# Fitting an antibody to a bacterial N-acetyltransferase

This site on an N-acetyltransferase from Bacteroidota mixes oily side chains with charged groups and exposed backbone. A binder has to cover the nonpolar surface while replacing the hydrogen bonds that polar groups lose when water is displaced.

Target: MNKEVILNEAEHRFEIQNPEGIAFVEFNLFRNGIVFTHTEVPPALEGNGLAGALAKHVLEYAKAQNWEVLPLCPYIKGYIDRHDEYKSISSLHREK

Starting antibody Fv: VH: EVQLQQSGAEVVRSGASVKLSCTASGFTINDLFMHWVKQRPEKGLEWIGWIVLGDVTDYVPKFQGKATMTADTSSNTAYLQLSSLTSEDTAVYYCNAAGYEDIGRLIYWGQGTLVTVSA VL: DIVMTQSQKFMSTSVGDRVSITCKASQNIGSYLAWYQQKPGQSPKLMIYSASSRATGVPDRFTGSGSGTDFTLTISNMQSEDLADYFCQQSYNMLYTFGAGTKLELK

The predicted pose of the binder on its target:
Amino acid sequence: MNKEVILNEAEHRFEIQNPEGIAFVEFNLFRNGIVFTHTEVPPALEGNGLAGALAKHVLEYAKAQNWEVLPLCPYIKGYIDRHDEYKSISSLHREK
Amino acid sequence: EVQLQQSGAEVVRSGASVKLSCTASGFTINDLFMHWVKQRPEKGLEWIGWIVLGDVTDYVPKFQGKATMTADTSSNTAYLQLSSLTSEDTAVYYCNAAGYEDIGRLIYWGQGTLVTVSA
Amino acid sequence: DIVMTQSQKFMSTSVGDRVSITCKASQNIGSYLAWYQQKPGQSPKLMIYSASSRATGVPDRFTGSGSGTDFTLTISNMQSEDLADYFCQQSYNMLYTFGAGTKLELK
């Protein structure tokens, strides 16, 4: 099973591609940040940790870009809830 | 279906401030990106910025310091405040709303609010 | 900023004509392009999104085409109610920019 995350700029998605389908996180860019709006794993690929791999990848990518993260997608928000190292870049988790 | 009702026309003096409102129905504004757009006849449509979740905002650079977007979840109303008004601020201002799956599709528009800045 | 250019400010047309309005992006925006119609005294109305998808309630005579940098809105069998301003808008990022508009007028 392929677990490599690629950036599909034309579709505004980070993707993991396999013969059985594509797991992905959809995003949109704003001035100094990124909005994550939807995460999907095809049923045939469920249970292989792909959503978690996507979440880690996109958050590390945003961190490397020095971007603010707006995690409107429930999966990405929940991932940040459980991983304190990303709370400082999240619009929804940042201490005031 | 989202419906957006904007506050009435304003005539204000140069140097003053004005606060426009946009009340949503059909959806809570917490589930929407609320946007503001300026339109002048000779300059077309200019994006100001958006507000989501009541307080997360992004502005086009030329409107930072000029425009302040806020929201009141209890009244389901978004606000646009324009400060230090000049004749260049005379325009129709629209609010617009989009759900998270419709980002970039400006489906729901308010009726517009004319702001006229007098000397 | 992504600059959206509509080279024609005005177009003269007649009922029944086929009209094509063009829009050019300053960079590749894929299919992240929308078209809006605005009649005098009214707010803009979304006609086409994702370059070629018709919004709900938009008649079949409106067709969007193109990708990348060059986009076209075509109105076949033009009707009197189609006289309006037409704007393109990029949604490649959330700092949306608009074309200056093309106004359709009767000959």

All structures and outcomes here are computed predictions, untested by experiment. Binder residues carry H: for the heavy chain or L: for the light chain, and target residues have no prefix. Numbering runs sequentially along each chain. Each trial modifies the incumbent, the best design so far, and is compared with it.

## The CDR-H1, CDR-H2 and CDR-L1 surfaces

Trial 1. What follows from F to N at position H:33 together with L to Q at position L:95?

Result: The pair is predicted to be damaging. H:F33 rests against L72 and L:L95 against R31, whereas neither amide keeps a steady contact. H:W50 also loses F30, and H:L53 loses L72, despite gains elsewhere. Lost nonpolar packing is a plausible cause, but the substitutions cannot be judged separately.

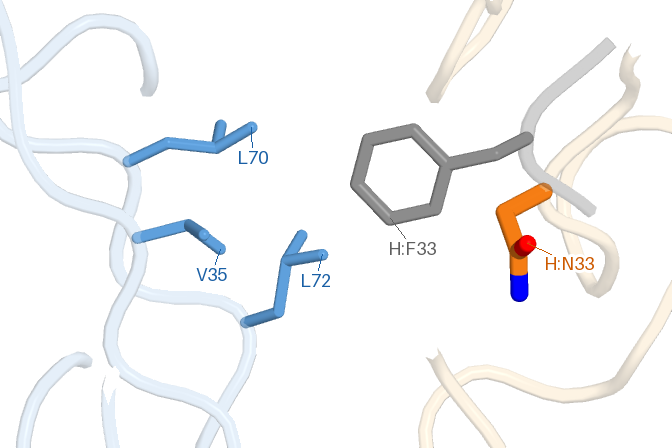
F to N at H:33, with the old side chain gray, the new one orange, and target V35, L70 and L72 blue. Throughout, dashed lines are the polar contacts of just the one model drawn; the text counts only contacts that most of the models share.

Trial 2. How does Y to T at position L:32 fare?

Result: It is predicted to be tolerated, with no real change, so the incumbent stays. Tyrosine hydrogen-bonds to the backbone of A10 and E11 and leans on H12, while the shorter threonine only grazes H12. The ring's contacts appear dispensable in this design.

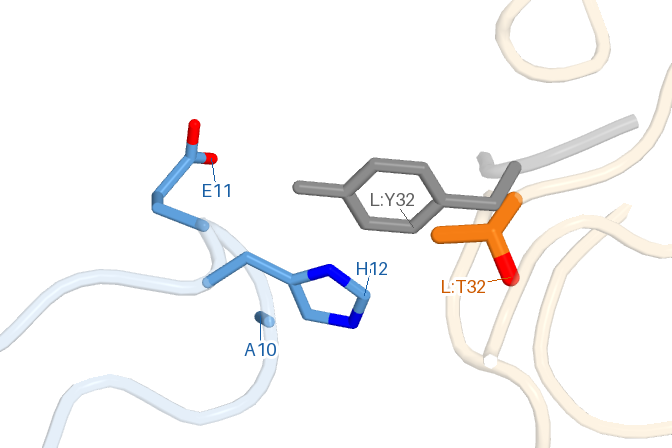
Y to T at L:32, beside target A10, E11 and H12.

Trial 3. What is the effect of L to G at position H:53?

Result: This substitution is predicted to be damaging. Leucine nestles against L72 and L92, and glycine has no side chain to reach them. A new contact between H:V52 and L70 does not compensate, suggesting that these target leucines need nonpolar cover.

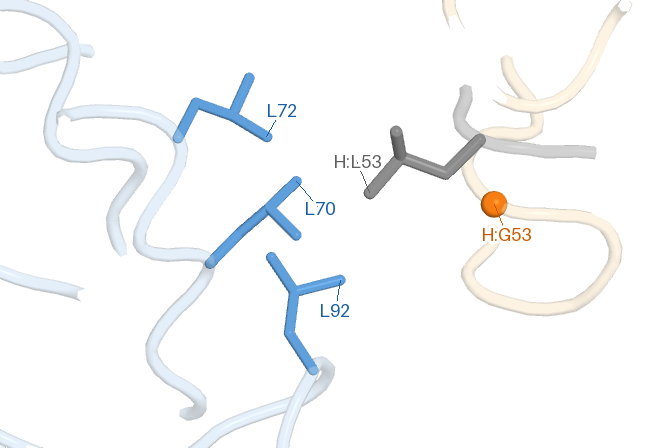
L to G at H:53, with target L70, L72 and L92.

Trial 4. What about F to G at position H:33 with Y to D at position H:59?

Result: Together they are predicted to be severely damaging. H:F33 originally covers L72 and H:Y59 brushes R31, but the variant cannot be placed reliably on the target. Removing the rings may cost packing or loop support, and either could be responsible.

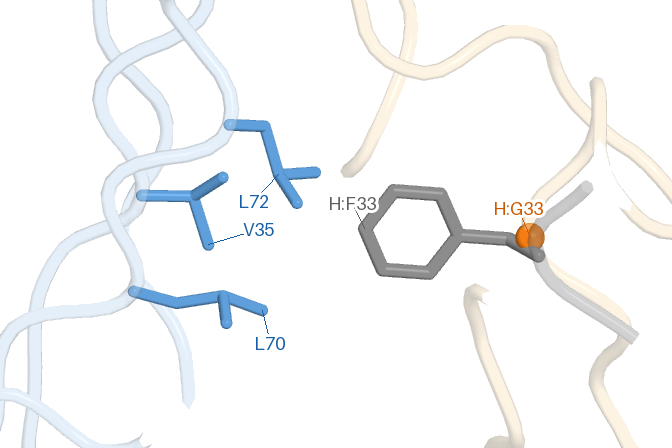
F to G at H:33, with target V35, L70 and L72.

Trial 5. What does D to Y at position H:58 do?

Result: Alone, it is predicted to be severely damaging. Aspartate lies against F30 and R31 and hydrogen-bonds to the R31 backbone. With tyrosine, no dependable binding arrangement emerges. The spot probably suits a short hydrogen-bond acceptor better than a bulky ring.

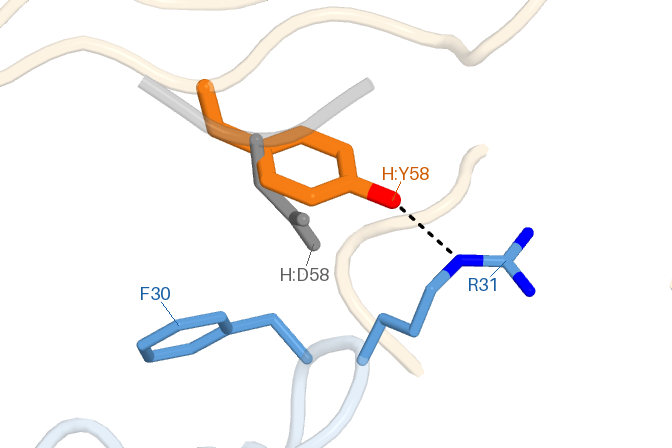
D to Y at H:58, beside target F30 and R31.

Trial 6. How do L to Y at position H:32 and Y to R at position L:32 fare together?

Result: The pair is predicted to be advantageous, and both enter the new incumbent. L:R32 keeps the bond to the E11 backbone and the packing against H12, gives up A10, and hydrogen-bonds to H12. Arginine's long, donor-rich side chain seems suited to this polar patch. H:32 has no steady target contact before or after, but could act indirectly.

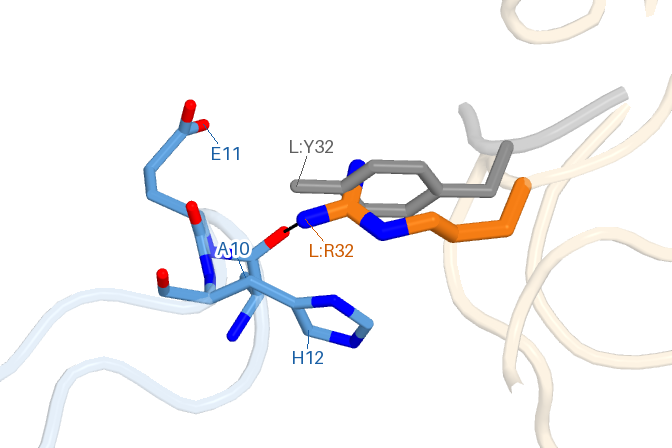
Y to R at L:32, with target A10, E11 and H12.

## Around target L72, H12 and R31

Trial 7. What happens with F to I at position H:33 and Y to N at position H:100?

Result: These are predicted to be tolerated, about level with the incumbent, and are not kept. Both new side chains meet L72, as the rings did. Covering this leucine apparently does not require an aromatic group.

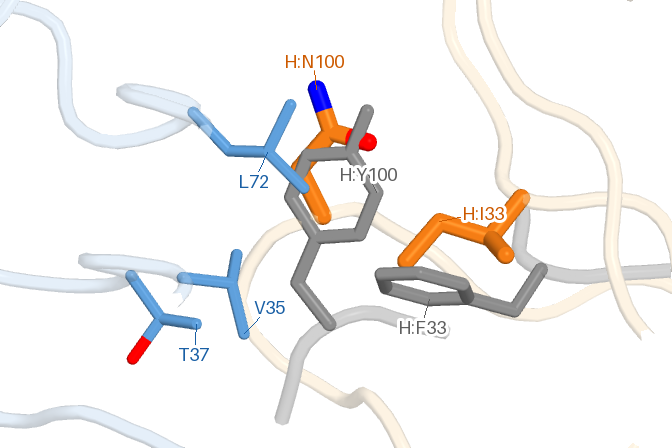
F to I at H:33 and Y to N at H:100, with target V35, T37 and L72.

Trial 8. What if R to Y at position L:32 restores the starting residue?

Result: The reversal is predicted to be tolerated, making little difference, and arginine stays. Tyrosine likewise engages H12 and the E11 backbone, and adds bonds to the A10 and H12 backbone. Because this variant retains H:Y32, that residue may account for much of trial 6's gain, though its contacts do not show how.

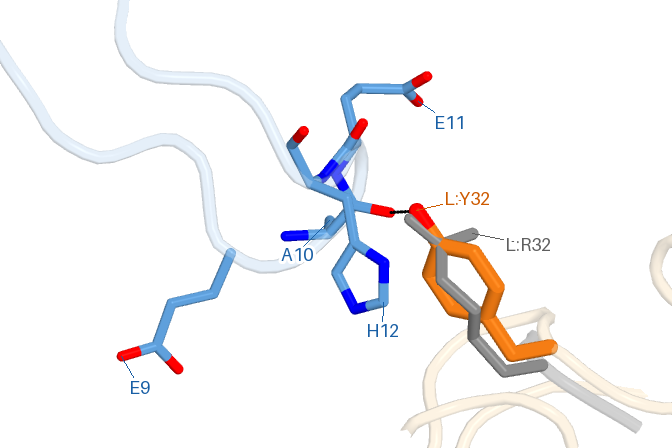
R to Y at L:32, with target E9, A10, E11 and H12.

Trial 9. How does D to Y at position H:58 fare alongside Y to Q at position H:100?

Result: The combination is predicted to be damaging. H:Q100 still meets L72, while H:Y58 lies against F30 and R31 without aspartate's bond to the R31 backbone. Given trial 5, H:58 is the likelier cause.

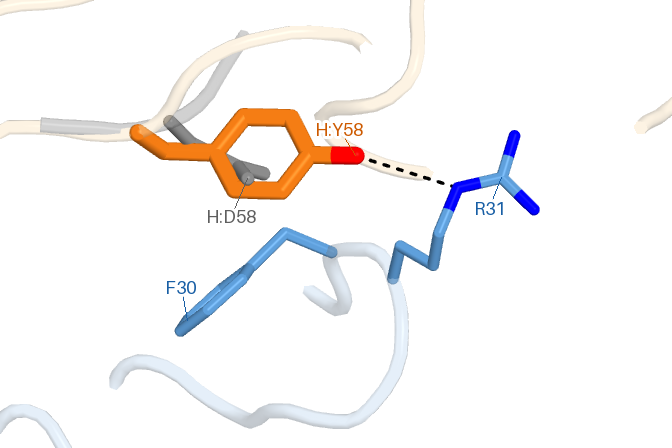
D to Y at H:58, with target F30 and R31.

Trial 10. What comes of F to Y at position H:33 and Y to F at position L:92?

Result: They are predicted to be severely damaging. Yet H:Y33 still covers L72, and L:F92 packs against H12 and bonds to it through its own backbone, where tyrosine only skimmed E9 and H12. The contacts do not explain why adding one hydroxyl and removing another costs so much.

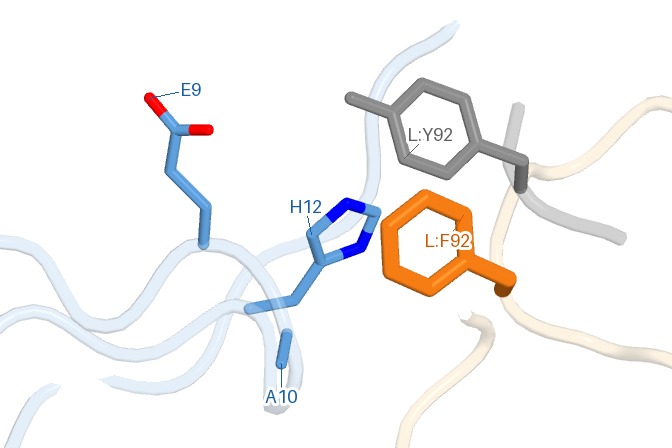
Y to F at L:92, beside target E9, A10 and H12.

## Along the target strand from E26 to L29

Trial 11. What is the effect of L to P at position L:95?

Result: Proline is predicted to be advantageous and joins the incumbent. It gives up leucine's contact with R31, and neighbouring L:M94 loses N28 and its backbone bond with L29. In exchange, L:S31 bonds to E11, and L:R32 to the backbone of H12 and F27. Proline restricts backbone geometry, so it may reshape CDR-L3 and let CDR-L1 settle differently.

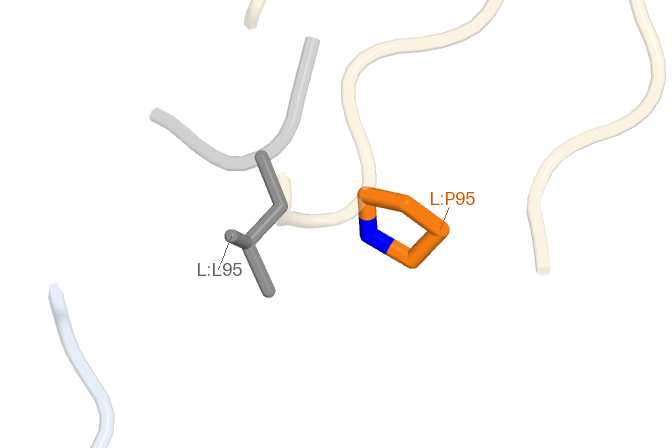
L to P at L:95, with the old binder overlaid on the new pose and no target residue near enough to draw.

Trial 12. What about D to N at position H:58 with R to K at position L:32?

Result: This pair is predicted to be damaging. H:N58 preserves aspartate's contacts with F30 and R31. L:K32 merely grazes E11, losing arginine's bonds to N28 and the backbone of E11, H12 and F27. Although lysine is not tested alone, this suggests that positive charge cannot replace arginine's branched array of donors.

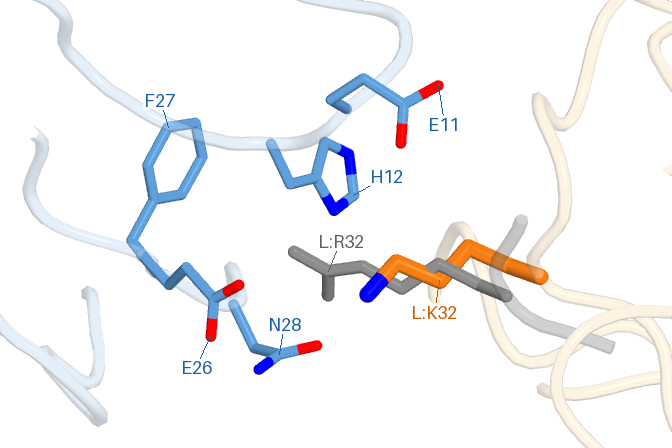
R to K at L:32, with target E11, H12, E26, F27 and N28.

## The CDR-H3 loop

Trial 13. How does I to M at position H:103 fare?

Result: Methionine is predicted to be damaging. It keeps isoleucine's contacts with N28 and V35 but loses T37. The stiffer, branched isoleucine may fit this strand surface more closely.

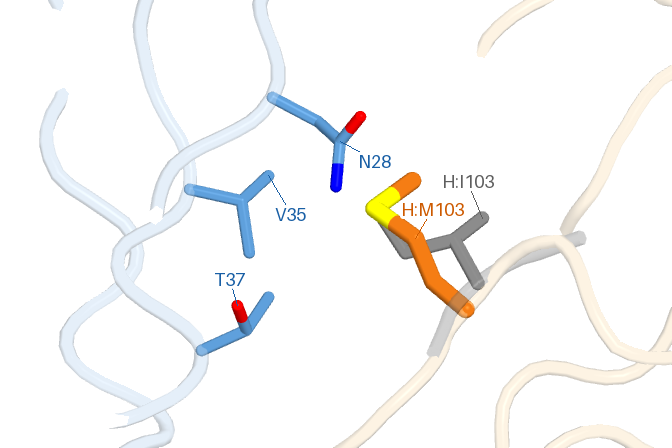
I to M at H:103, with target N28, V35 and T37.

Trial 14. What follows from D to N at position H:102 and I to V at position H:107?

Result: The two are predicted to be advantageous together and are carried forward. Neither position steadily touches the target before or after, so contacts offer no explanation. Removing a charge or trimming a side chain might adjust the loop, but neither can be credited alone.

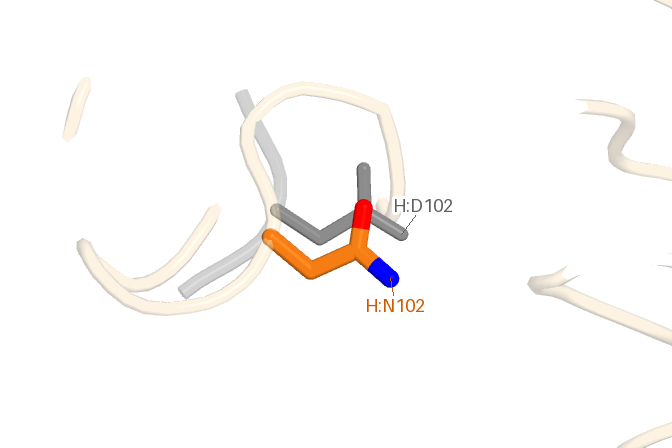
D to N at H:102, with no target residue close enough to show.

## Target L72 and the patch around E11

Trial 15. What do L to G at position H:53 and S to Y at position L:31 do together?

Result: They are predicted to be severely damaging. Glycine again abandons L72 and L92. Tyrosine replaces serine's hydrogen bonds to E11 with packing, and L:G30 loses its backbone bond with A10. This may compound the cost of glycine seen in trial 3, although the incumbent has since changed.

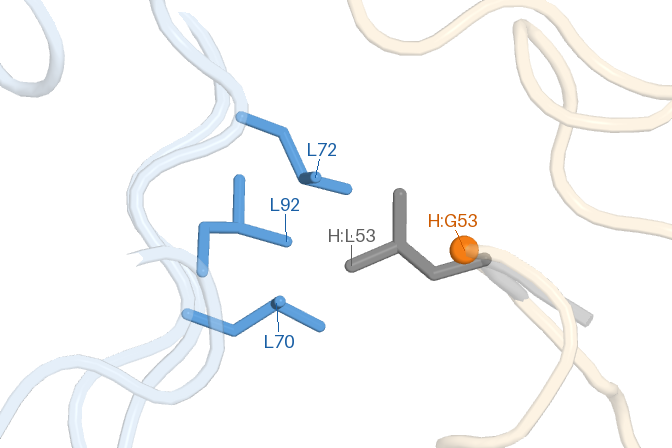
L to G at H:53, beside target L70, L72 and L92.

Trial 16. How do Y to S at position H:100 and R to N at position L:32 fare?

Result: The combination is predicted to be severely damaging. Serine only brushes T37 and L72, where tyrosine packed against L72. Asparagine scarcely reaches A10 and loses arginine's bonds to E11, H12, F27 and N28, while L:G30 and L:S31 lose backbone bonds too. Both replacements may be too short, but their shares are unknown.

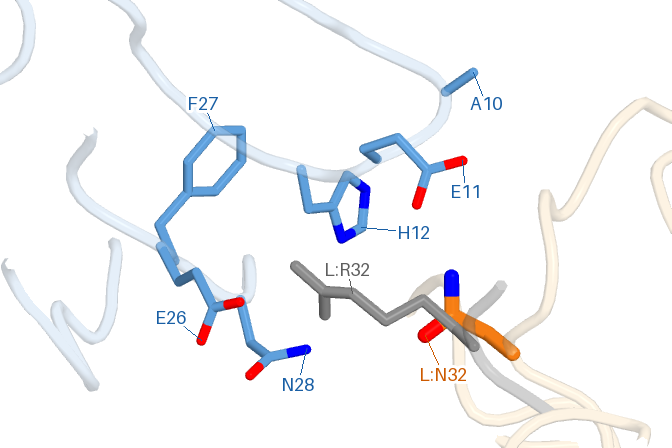
R to N at L:32, with target A10, E11, H12, E26, F27 and N28.

## The whole interface

The best design comes from trial 14 and carries H:Y32, H:N102, H:V107, L:R32 and L:P95. Its interface is confidently modelled and predicted to be far better than the starting one.

Final design: VH: EVQLQQSGAEVVRSGASVKLSCTASGFTINDYFMHWVKQRPEKGLEWIGWIVLGDVTDYVPKFQGKATMTADTSSNTAYLQLSSLTSEDTAVYYCNAAGYENIGRLVYWGQGTLVTVSA VL: DIVMTQSQKFMSTSVGDRVSITCKASQNIGSRLAWYQQKPGQSPKLMIYSASSRATGVPDRFTGSGSGTDFTLTISNMQSEDLADYFCQQSYNMPYTFGAGTKLELK

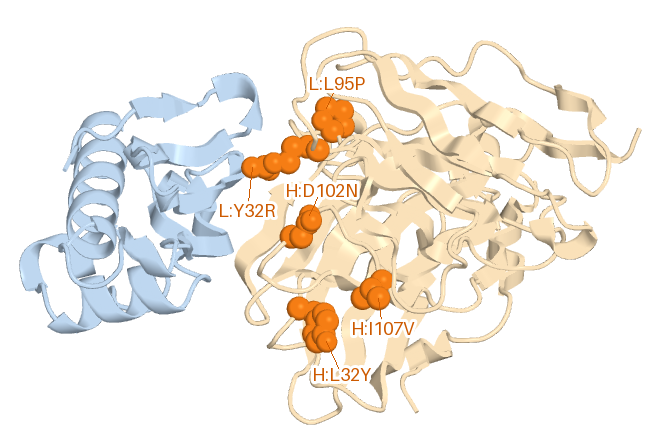
The final complex, with the target pale blue, the binder pale orange and side chains that differ from the start as orange spheres.

On the heavy chain, the predictions favor nonpolar cover for the target's leucines: H:F33 and H:Y100 on L72, H:L53 on L72 and L92, and H:V56 on L70. Reach seems to matter more than aromaticity, since H:I33 with H:N100 is tolerated. H:W50 covers F30 and V35, though it is never varied. The models also favor a short acceptor at H:58, where aspartate bonds to the R31 backbone and forms a salt bridge with its side chain, and branched isoleucine at H:103 against N28.

On the light chain, they favor a hydrogen-bond network directed largely at target backbone: small L:G30 and L:S31 at A10 and E11, L:Y92 at E9 and H12, and long L:R32 spanning E11, H12, F27 and N28, apparently helped by proline at L:95.

The predictions argue against glycine at H:53, tyrosine at H:58 and methionine at H:103. With less certainty, because they appear only in pairs, they also discourage glycine, asparagine or tyrosine at H:33, tyrosine at L:31, phenylalanine at L:92, and lysine or asparagine at L:32 once that network has formed.